Student: The target is a DUF4243 domain-containing protein from Burkholderiales: MTMQSVQQLDIFADSRDVMLRNDVLERLQRRDATAARTALERLAGDYPDDDTLAAMTMLVHELERATTAPFADHAALASARRHLEDEVVPAARRTLSAQTVHAWLAPCWRELSARAATLAFRGTDAENHAAPLWLLAGDWAAARDAVEGIESWWRIPAPLAWMTEARYRAAGLDTAWPLLAELAWLAPVRFAALLSALGDASLDTLRRRFDAAFPGTGEVDDYAWFPAWLLVVKPALAGQLGEARVQRDRAASRATALLGEILRREHEGDQHELVSLRQAFSRMHAGLFEAYMATRNVQHR

The starting design is an 80-residue minibinder: MSELQIKFLANAALAQRAIYRAKTLEQIEIARKYMEKLAASYEELKREGLLTEELEALFENIKREYEERVKEVREEAARS

This is the structural model for those sequences.
């Protein structure tokens, strides 16, 4: 950061076009539609060719058209969502500082989300539902409530991913582990996408370790094994991962449950069936079993 | 998130994995193929108006990671 940025703003604040632009910005930041329109009209009147006018006009118009009316159907929501994404968001990014743009847009997303509340989830049109819009608005509790309204949501990749993100954002990684595991098993593509989107430093570190060390095919389906691998490298997470709903038709889910049982028996000193459980695990994923056995050869506690 | 953005993020994770695992010139060639797939999916987002600042920054970071890994592997190969 340099004082040059501050000095340049002070110099420009003395010119009339800069003063009028700053007046519009102040009113936009307060979200005062009438005052912002008045300020915009002064700028447009004195400087009709000012290159900020189009973006500022878009933002003022968005404030003026705010409404609570529910969407009549998914097509109406889709149209409003595209307008916000294609027109309003870019205008806000050109007009507002990087530090304030998300906070300014949050009420816009909140409005769409609230107006979408009566629209049912449709698997072929997942984006046009209140839940992902509540996530964009930053209202994690409302997103969770919207997902809970979807029948059997944990069996459907998109709602499961939305709930996972909501849980993570509201209460942190420790609370999200069961759903992260379920998402990895159910939808490795969405799991990989979510890890990239969350930007969590701890998850990023673990993903890099997994990427470097996991003995798999190199395809996205490898990520289904992330929870089982996680138990090998961080067995302290067995409790959280044990809360995940097991998916019996998925080998990686069964393997995670089996490894959790092996670790529990080891901790309790219960030698019964341990050999047969280890043999069963090895048949599920030989490479991961070798990694697990390597941790047993190092005498840690 | 749209289906195209999800596809891009998944491709980003695969490219990073290929980069992080690459230790040989043959493995660098594998990473290059993943970078091509990532770039194609990036261009698809661009054509559809679905890029965000966050996605652009991610793509630029992965390109930088790729170039650094290529240099490391080539230098290691030259020492043998």
């Amino acid at each position: 950061m340099t004082m040059q940025s501050v000095q340049q703003l002070d110099i420009f604040a003395d010119s009339r076009d800069v003063m009028l632009r700053n007046d519009v910005l102040e009113r936009l930041q307060r979200r005062d539609a009438t005052a912002a329109r008045t300020a915009l009209e002064r700028l447009a009147g004195d400087y009709p060719d000012d290159d900020t006018l189009a973006a500022m006009t878009m933002l003022v118009h968005e404030l003026e058209r705010a409404t609570t009316a529910p969407f009549a159907d998914h097509a109406a929501l889709a149209s409003a969502r595209r307008h916000l994404e294609d027109e309003v968001v870019p205008a806000a990014r050109r007009t507002l500082s990087a530090q304030t743009v998300h906070a300014w847009l949050a009420p816009c997303w909140r409005e769409l989300s609230a107006r979408a509340a009566t629209l049912a989830f449709r698997g072929t049109d997942a984006e046009n539902h209140a839940a992902p819009l509540w996530l964009l608005a930053g209202d994690w509790a409302a997103a969770r409530d919207a997902v809970e309204g979807i029948e059997s949501w944990w069996r459907i990749p998109a709602p499961l991913a939305w709930m996972t993100e909501a849980r993570y954002r509201a209460a942190g990684l420790d609370t999200a582990w069961p759903l992260l595991a379920e998402l990895a098993w159910l939808a490795p593509v969405r799991f990989a996408a979510l890890l990239s989107a969350l930007g969590d430093a701890s998850l990023d570190t673990l993903r890099r370790r997994f990427d470097a060390a996991f003995p798999g095919t190199g395809e996205v389906d490898d990520y289904a094994w992330f929870p089982a691998w996680l138990l090998v490298v961080k067995p302290a997470l067995a409790g959280q991962l044990g809360e995940a709903r097991v998916q019996r038709d998925r080998a990686a889910s069964r393997a995670t449950a089996l490894l959790g049982e092996i670790l529990r028996r080891e901790h309790e000193g219960d030698q019964h069936e341990l050999v047969s459980l280890r043999q069963a695990f090895s048949r599920m994923h030989a490479g991961l079993f070798e990694a697990y056995m390597a941790t047993r050869n190092v005498q840690h506690r | 998130m749209s289906e195209l953005q999800i596809k891009f993020l998944a491709n980003a994770a695969l490219a990073q994995r290929a980069i992080y695992r690459a230790k040989t010139l043959e493995q660098i060639e594998i990473a290059r193929k993943y970078m091509e797939k990532l770039a194609a999916s990036y261009e698809e987002l661009k054509r559809e108006g679905l890029l965000t600042e966050e996605l652009e920054a991610l793509f630029e970071n992965i390109k930088r990671e790729y170039e650094e890994r290529v240099k490391e592997v080539r230098e290691e190969a030259a020492r043998s």

How does it sit on the target?

Tutor: Mostly along its first helix. Binder Ile6, Leu9, Ala13 and Leu14 rest against target Arg190, Ala193, Ala192 and Val220, respectively. Further along, binder Arg17 and Arg21 meet an acidic patch around target Asp211 and Asp222. All structures and binding changes here are computed predictions, not laboratory measurements.

Student: Consider E54H. Does it raise, lower, or preserve binding?

Tutor: It is predicted to preserve it. In the binder's third helix, Glu54 forms a salt bridge with target Arg93, whereas His54 hydrogen-bonds to the backbone of target Ser196. Binder Arg21 and Glu53 also lose contacts. The exchange seems roughly even, and the start remains the baseline.

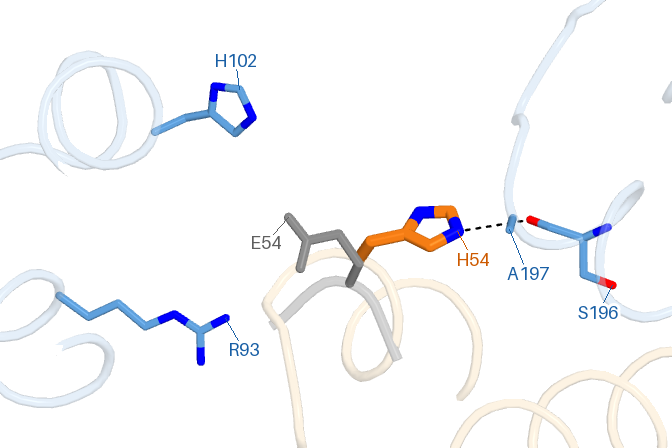
E54H near target Arg93, His102, Ser196 and Ala197, with the old side chain gray, the new one orange and target residues blue. These views use one predicted model apiece and draw its polar contacts as dashes; some don't hold up in repeat predictions, and the text doesn't count them.

Student: Does the M1R/R21M variant hold onto the target as well as before?

Tutor: No, it is expected to hold less well. Binder Met1 only grazes target Glu127, but binder Arg21 lies against target Asp211 and Ala212 and hydrogen-bonds to the Asp211 backbone. Methionine's side chain cannot make that bond, though the variant has no reliable modelled placement and neither mutation can be blamed alone.

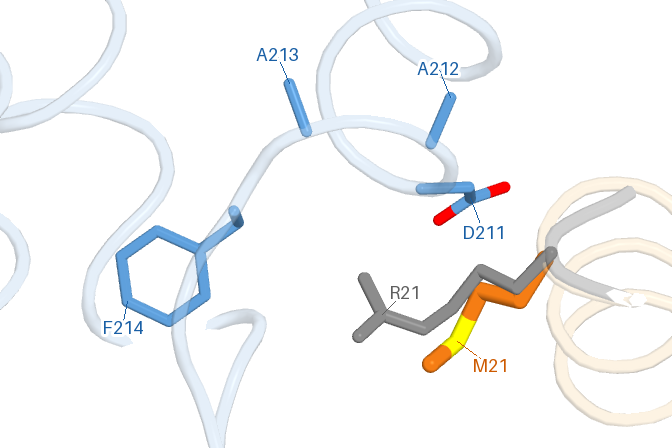
R21M beside target Asp211, Ala212 and Phe214.

Student: Would E53P be worth keeping?

Tutor: Yes, predicted binding improves, so it joins the baseline. Pro53, in the binder's third helix, touches target Arg93 as the glutamate does, while binder Ala10 gains contact with target Val189. Proline's rigid backbone might adjust how the binder sits, but the local contacts don't explain the gain.

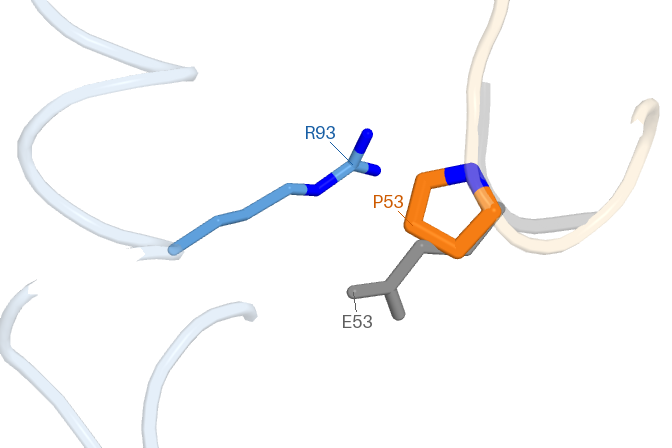
E53P beside target Arg93.

Student: Does R17K/R21V lose or gain affinity relative to that baseline?

Tutor: It loses a great deal of predicted affinity. In the baseline, binder Arg17 forms salt bridges with target Asp211 and Asp222, and binder Arg21 hydrogen-bonds to the target backbone at Asp211, Ala212 and Phe214. Lysine keeps the charge with fewer hydrogen-bond donors, and valine's side chain has neither. That may undo the network, but no dependable structure emerges, and the two effects can't be separated.

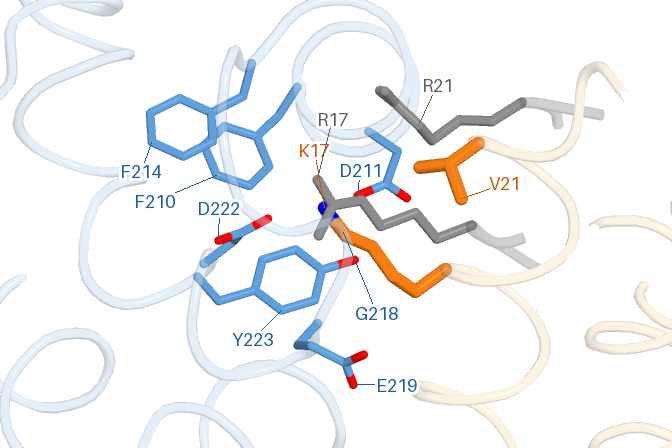
R17K/R21V with target Asp211, Phe214 and Asp222.

Student: Would A13Y hurt how this binder sticks?

Tutor: Yes, it's predicted to hurt badly. Binder Ala13 lightly brushes target Ala192, Ser196, Arg207, Asp211 and Tyr223. The variant can't be placed with confidence, but so enclosed a spot probably lacks room for an aromatic ring.

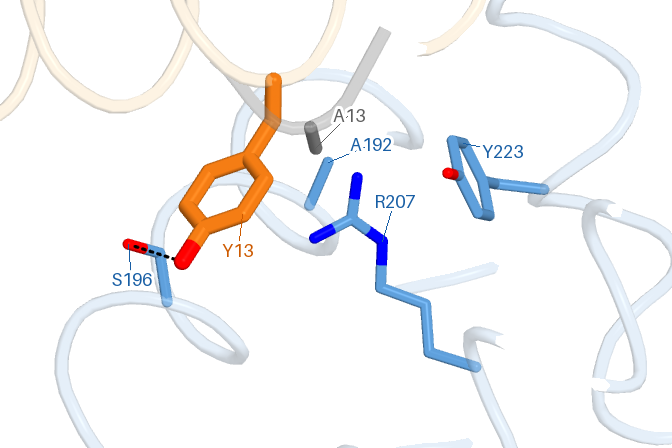
A13Y among target Ala192, Ser196, Arg207 and Tyr223.

Student: What would you expect M1N to do to binding strength?

Tutor: Probably weaken it greatly. Met1, at the binder's tip, only skims target Glu127 and Ala197, and the asparagine variant has no trustworthy bound arrangement. Such faint contacts don't account for so large a drop.

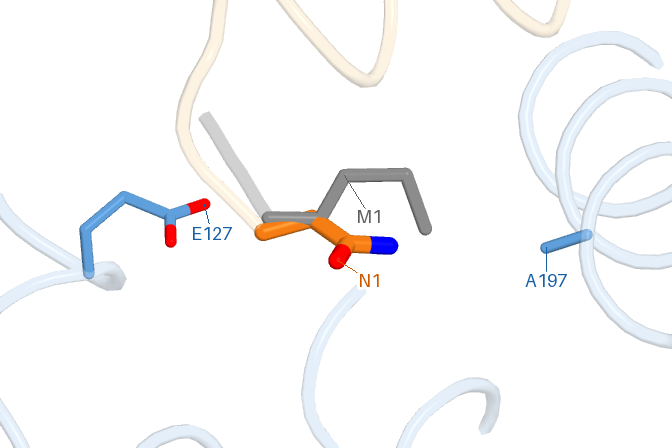
M1N near target Glu127 and Ala197.

Student: Consider R17H. Does binding rise, fall, or hold?

Tutor: It rises sharply in the prediction, and R17H is carried forward with E53P. Binder His17 replaces arginine's salt bridges to target Asp211 and Asp222 with hydrogen bonds, and also nestles against target Phe210, Gly218 and Tyr223. A compact polar ring seems to fill this site while still satisfying both acids. Elsewhere, binder Ala13 and Tyr20 gain packing, while Ile6 and Arg21 lose contacts.

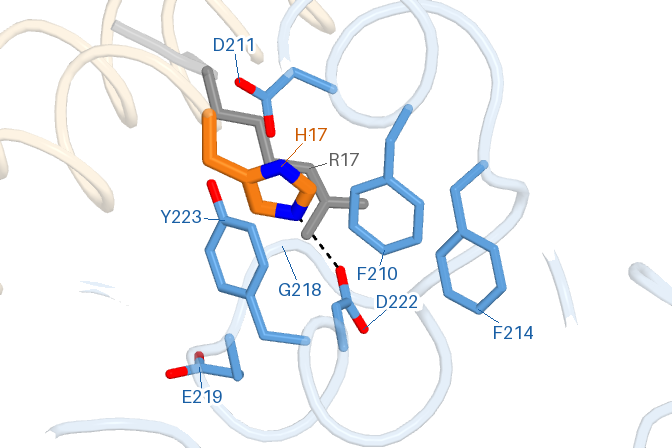
R17H among target Phe210, Asp211, Gly218, Asp222 and Tyr223.

Student: Does the L14V variant hold on as well as this new baseline?

Tutor: No, its modelled grip is far weaker. Either side chain at binder position 14 touches target Val220, but binder Tyr34 loses its hydrogen bond to the backbone of target Gly218. The shorter valine, branched near the backbone and less suited to helices, may support this region poorly.

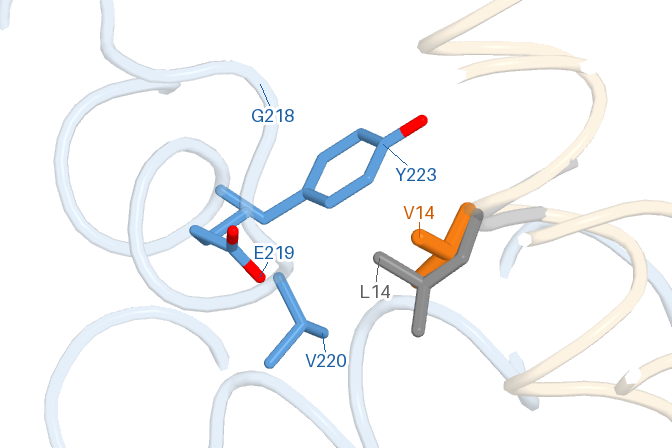
L14V near target Gly218, Val220 and Tyr223.

Student: If H17W were adopted, would it be worth keeping?

Tutor: No, computed binding declines steeply, leaving no convincing complex. Tryptophan is probably too large for the niche binder His17 occupies, and its single ring nitrogen is unlikely to serve both target Asp211 and Asp222.

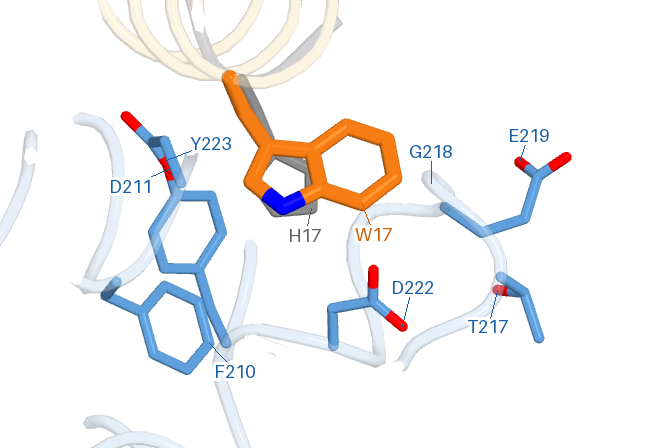
H17W laid onto the earlier design's pose, with target Phe210, Asp211, Asp222 and Tyr223.

Student: Does R21T gain or lose affinity?

Tutor: It is predicted to lose a lot. Binder Arg21 now hydrogen-bonds to the backbone of target Gly216 and leans on Gly218 in the same loop. The variant's placement is uncertain, but threonine is plausibly too short to reach that loop.

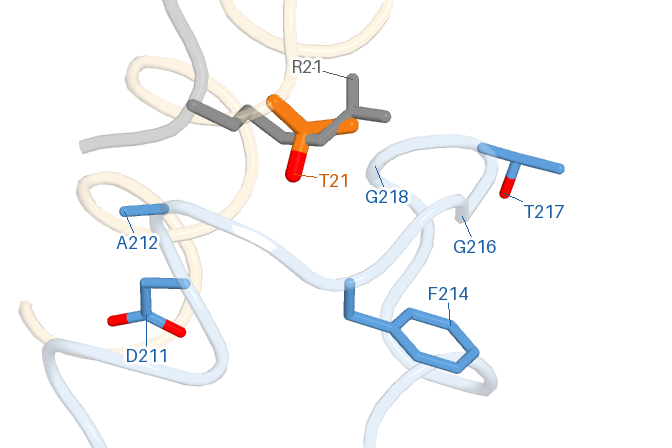
R21T near target Asp211, Gly216 and Gly218.

Student: Would A13W hurt binding?

Tutor: Yes, the predicted harm is large. Binder Ala13 now sits against target Ala192, with its backbone hydrogen-bonded to target Tyr223. No reliable structure results with tryptophan, whose bulk may keep the helix from approaching so closely.

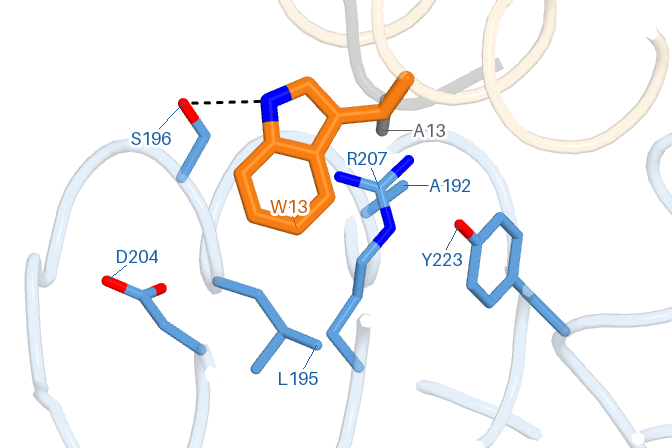
A13W among target Ala192, Leu195, Arg207 and Tyr223.

Student: What should Y34R/L50K do to binding, if anything?

Tutor: Probably strengthen it, so both mutations enter the baseline. In the binder's second helix, Arg34 keeps tyrosine's hydrogen bond to the backbone of target Gly218 and turns a hydrogen bond with target Glu219 into a salt bridge. In a binder loop, Leu50 hardly reaches target Glu85 and Asp86, whereas Lys50 forms salt bridges with both.

Matching these acids apparently outweighs lysine's closeness to the positive target Arg81 and the loss of binder Glu3's salt bridge with target Arg190. Neither mutation can take the credit alone.

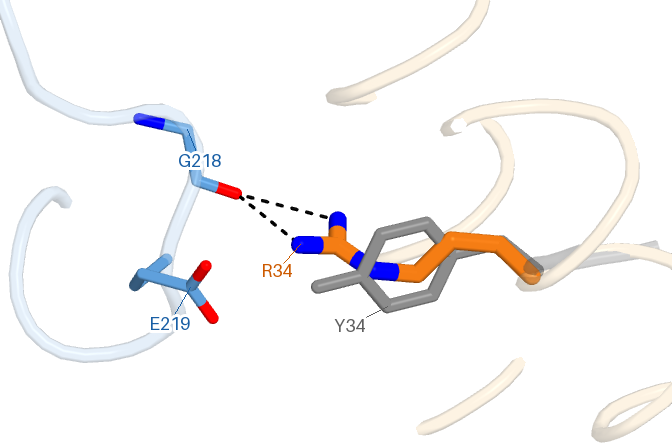
Y34R beside target Gly218 and Glu219.

Student: Consider H17R on this baseline. Does it raise, lower, or preserve binding?

Tutor: It lowers predicted binding. Binder Arg17 makes a salt bridge with target Asp222 and a hydrogen bond to the backbone of target Phe214, but gives up histidine's packing against target Phe210, Gly218 and Tyr223. Binder Arg21 also shifts away from target Gly216 and Gly218. Fit seems to matter more here than charge.

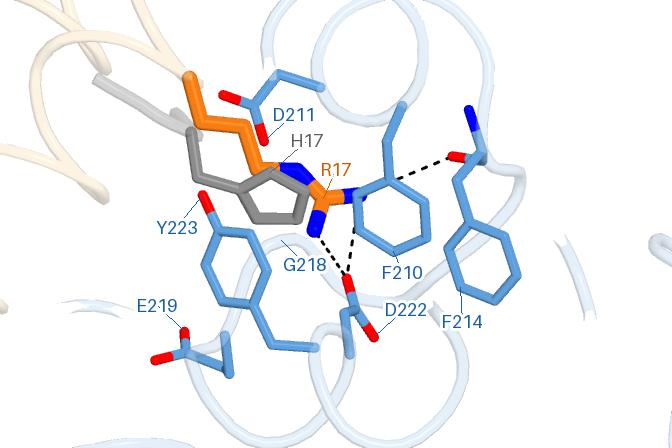
H17R among target Phe210, Asp211, Phe214, Asp222 and Tyr223.

Student: With A13Y added to the current baseline, does the binder hold on as well?

Tutor: No, it is expected to hold far less well. Binder Tyr13 touches target Ala192, Ser196 and Arg207, but alanine's backbone hydrogen bonds to target Arg207 and Tyr223 are gone. The ring may be wedging the helix away.

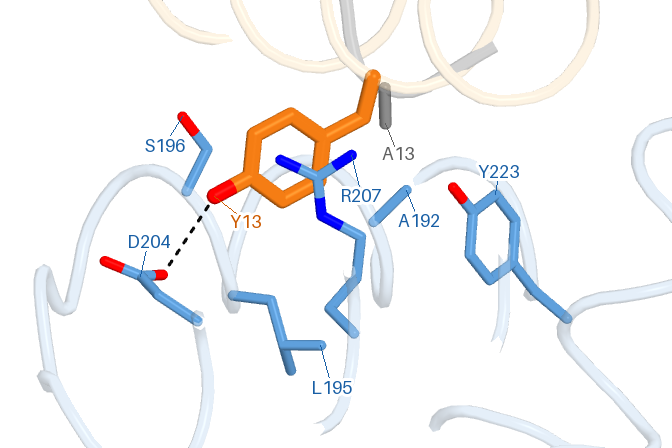
A13Y with target Ala192, Ser196, Arg207 and Tyr223.

Student: Would A13W be worth keeping in this setting?

Tutor: No, modelled binding declines. Binder Trp13 contacts target Ala192, Leu195, Ser196, Arg207 and Tyr223, with hydrogen bonds to the latter two. However, binder His17, one helical turn away, loses packing against target Phe210 and Asp222, though it gains a hydrogen bond to target Tyr223. The added bulk appears to cost its neighbor a snug fit.

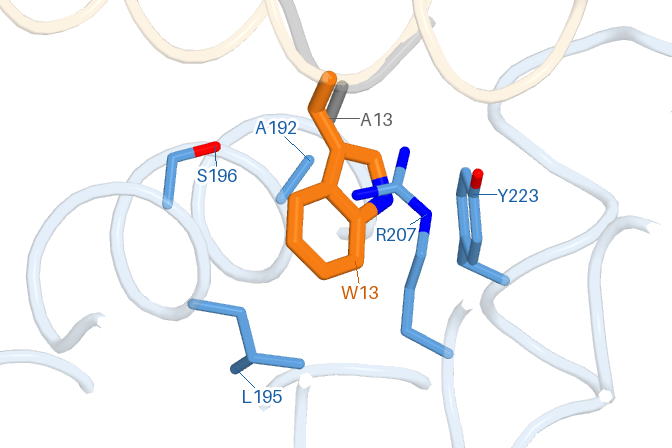
A13W with target Ala192, Leu195, Ser196, Arg207 and Tyr223.

Student: Which design comes out best overall?

Tutor: The one carrying R17H/Y34R/L50K/E53P. It has a confidently modelled interface and is predicted to bind far better than the start.

Its sequence is: MSELQIKFLANAALAQHAIYRAKTLEQIEIARKRMEKLAASYEELKREGKLTPELEALFENIKREYEERVKEVREEAARS

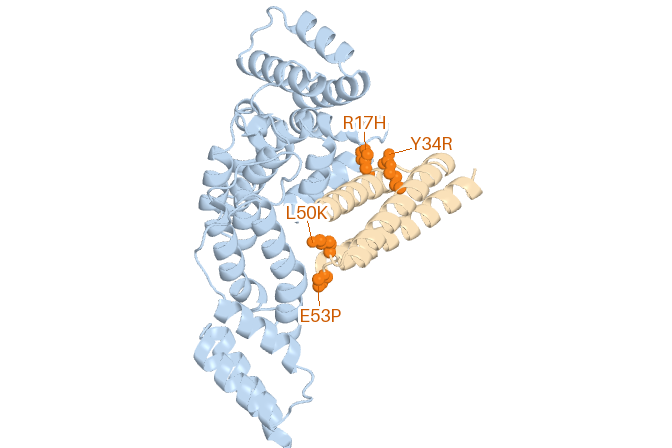
The whole final complex, with the target pale blue, the binder pale orange and side chains that differ from the start as orange spheres.

Student: So what does this target want from a binder?

Tutor: The predictions favor a closely seated first helix, with a small alanine at binder position 13, leucine at 14 against target Val220, and histidine at 17 between target Asp211 and Asp222. A long arginine at binder position 21 reaches the target loop at Gly216 and Gly218. Binder Ile6, Leu9, Gln16 and Tyr20 add contacts, though no variant probes them.

Around that core, the predictions favor proline at binder position 53 and, taken together, positive side chains at 34 and 50, facing target Glu219 and the Glu85 and Asp86 pair. On the binder, they argue against large aromatics at 13, valine at 14, arginine or tryptophan at 17, threonine at 21 and, for unclear reasons, asparagine at 1.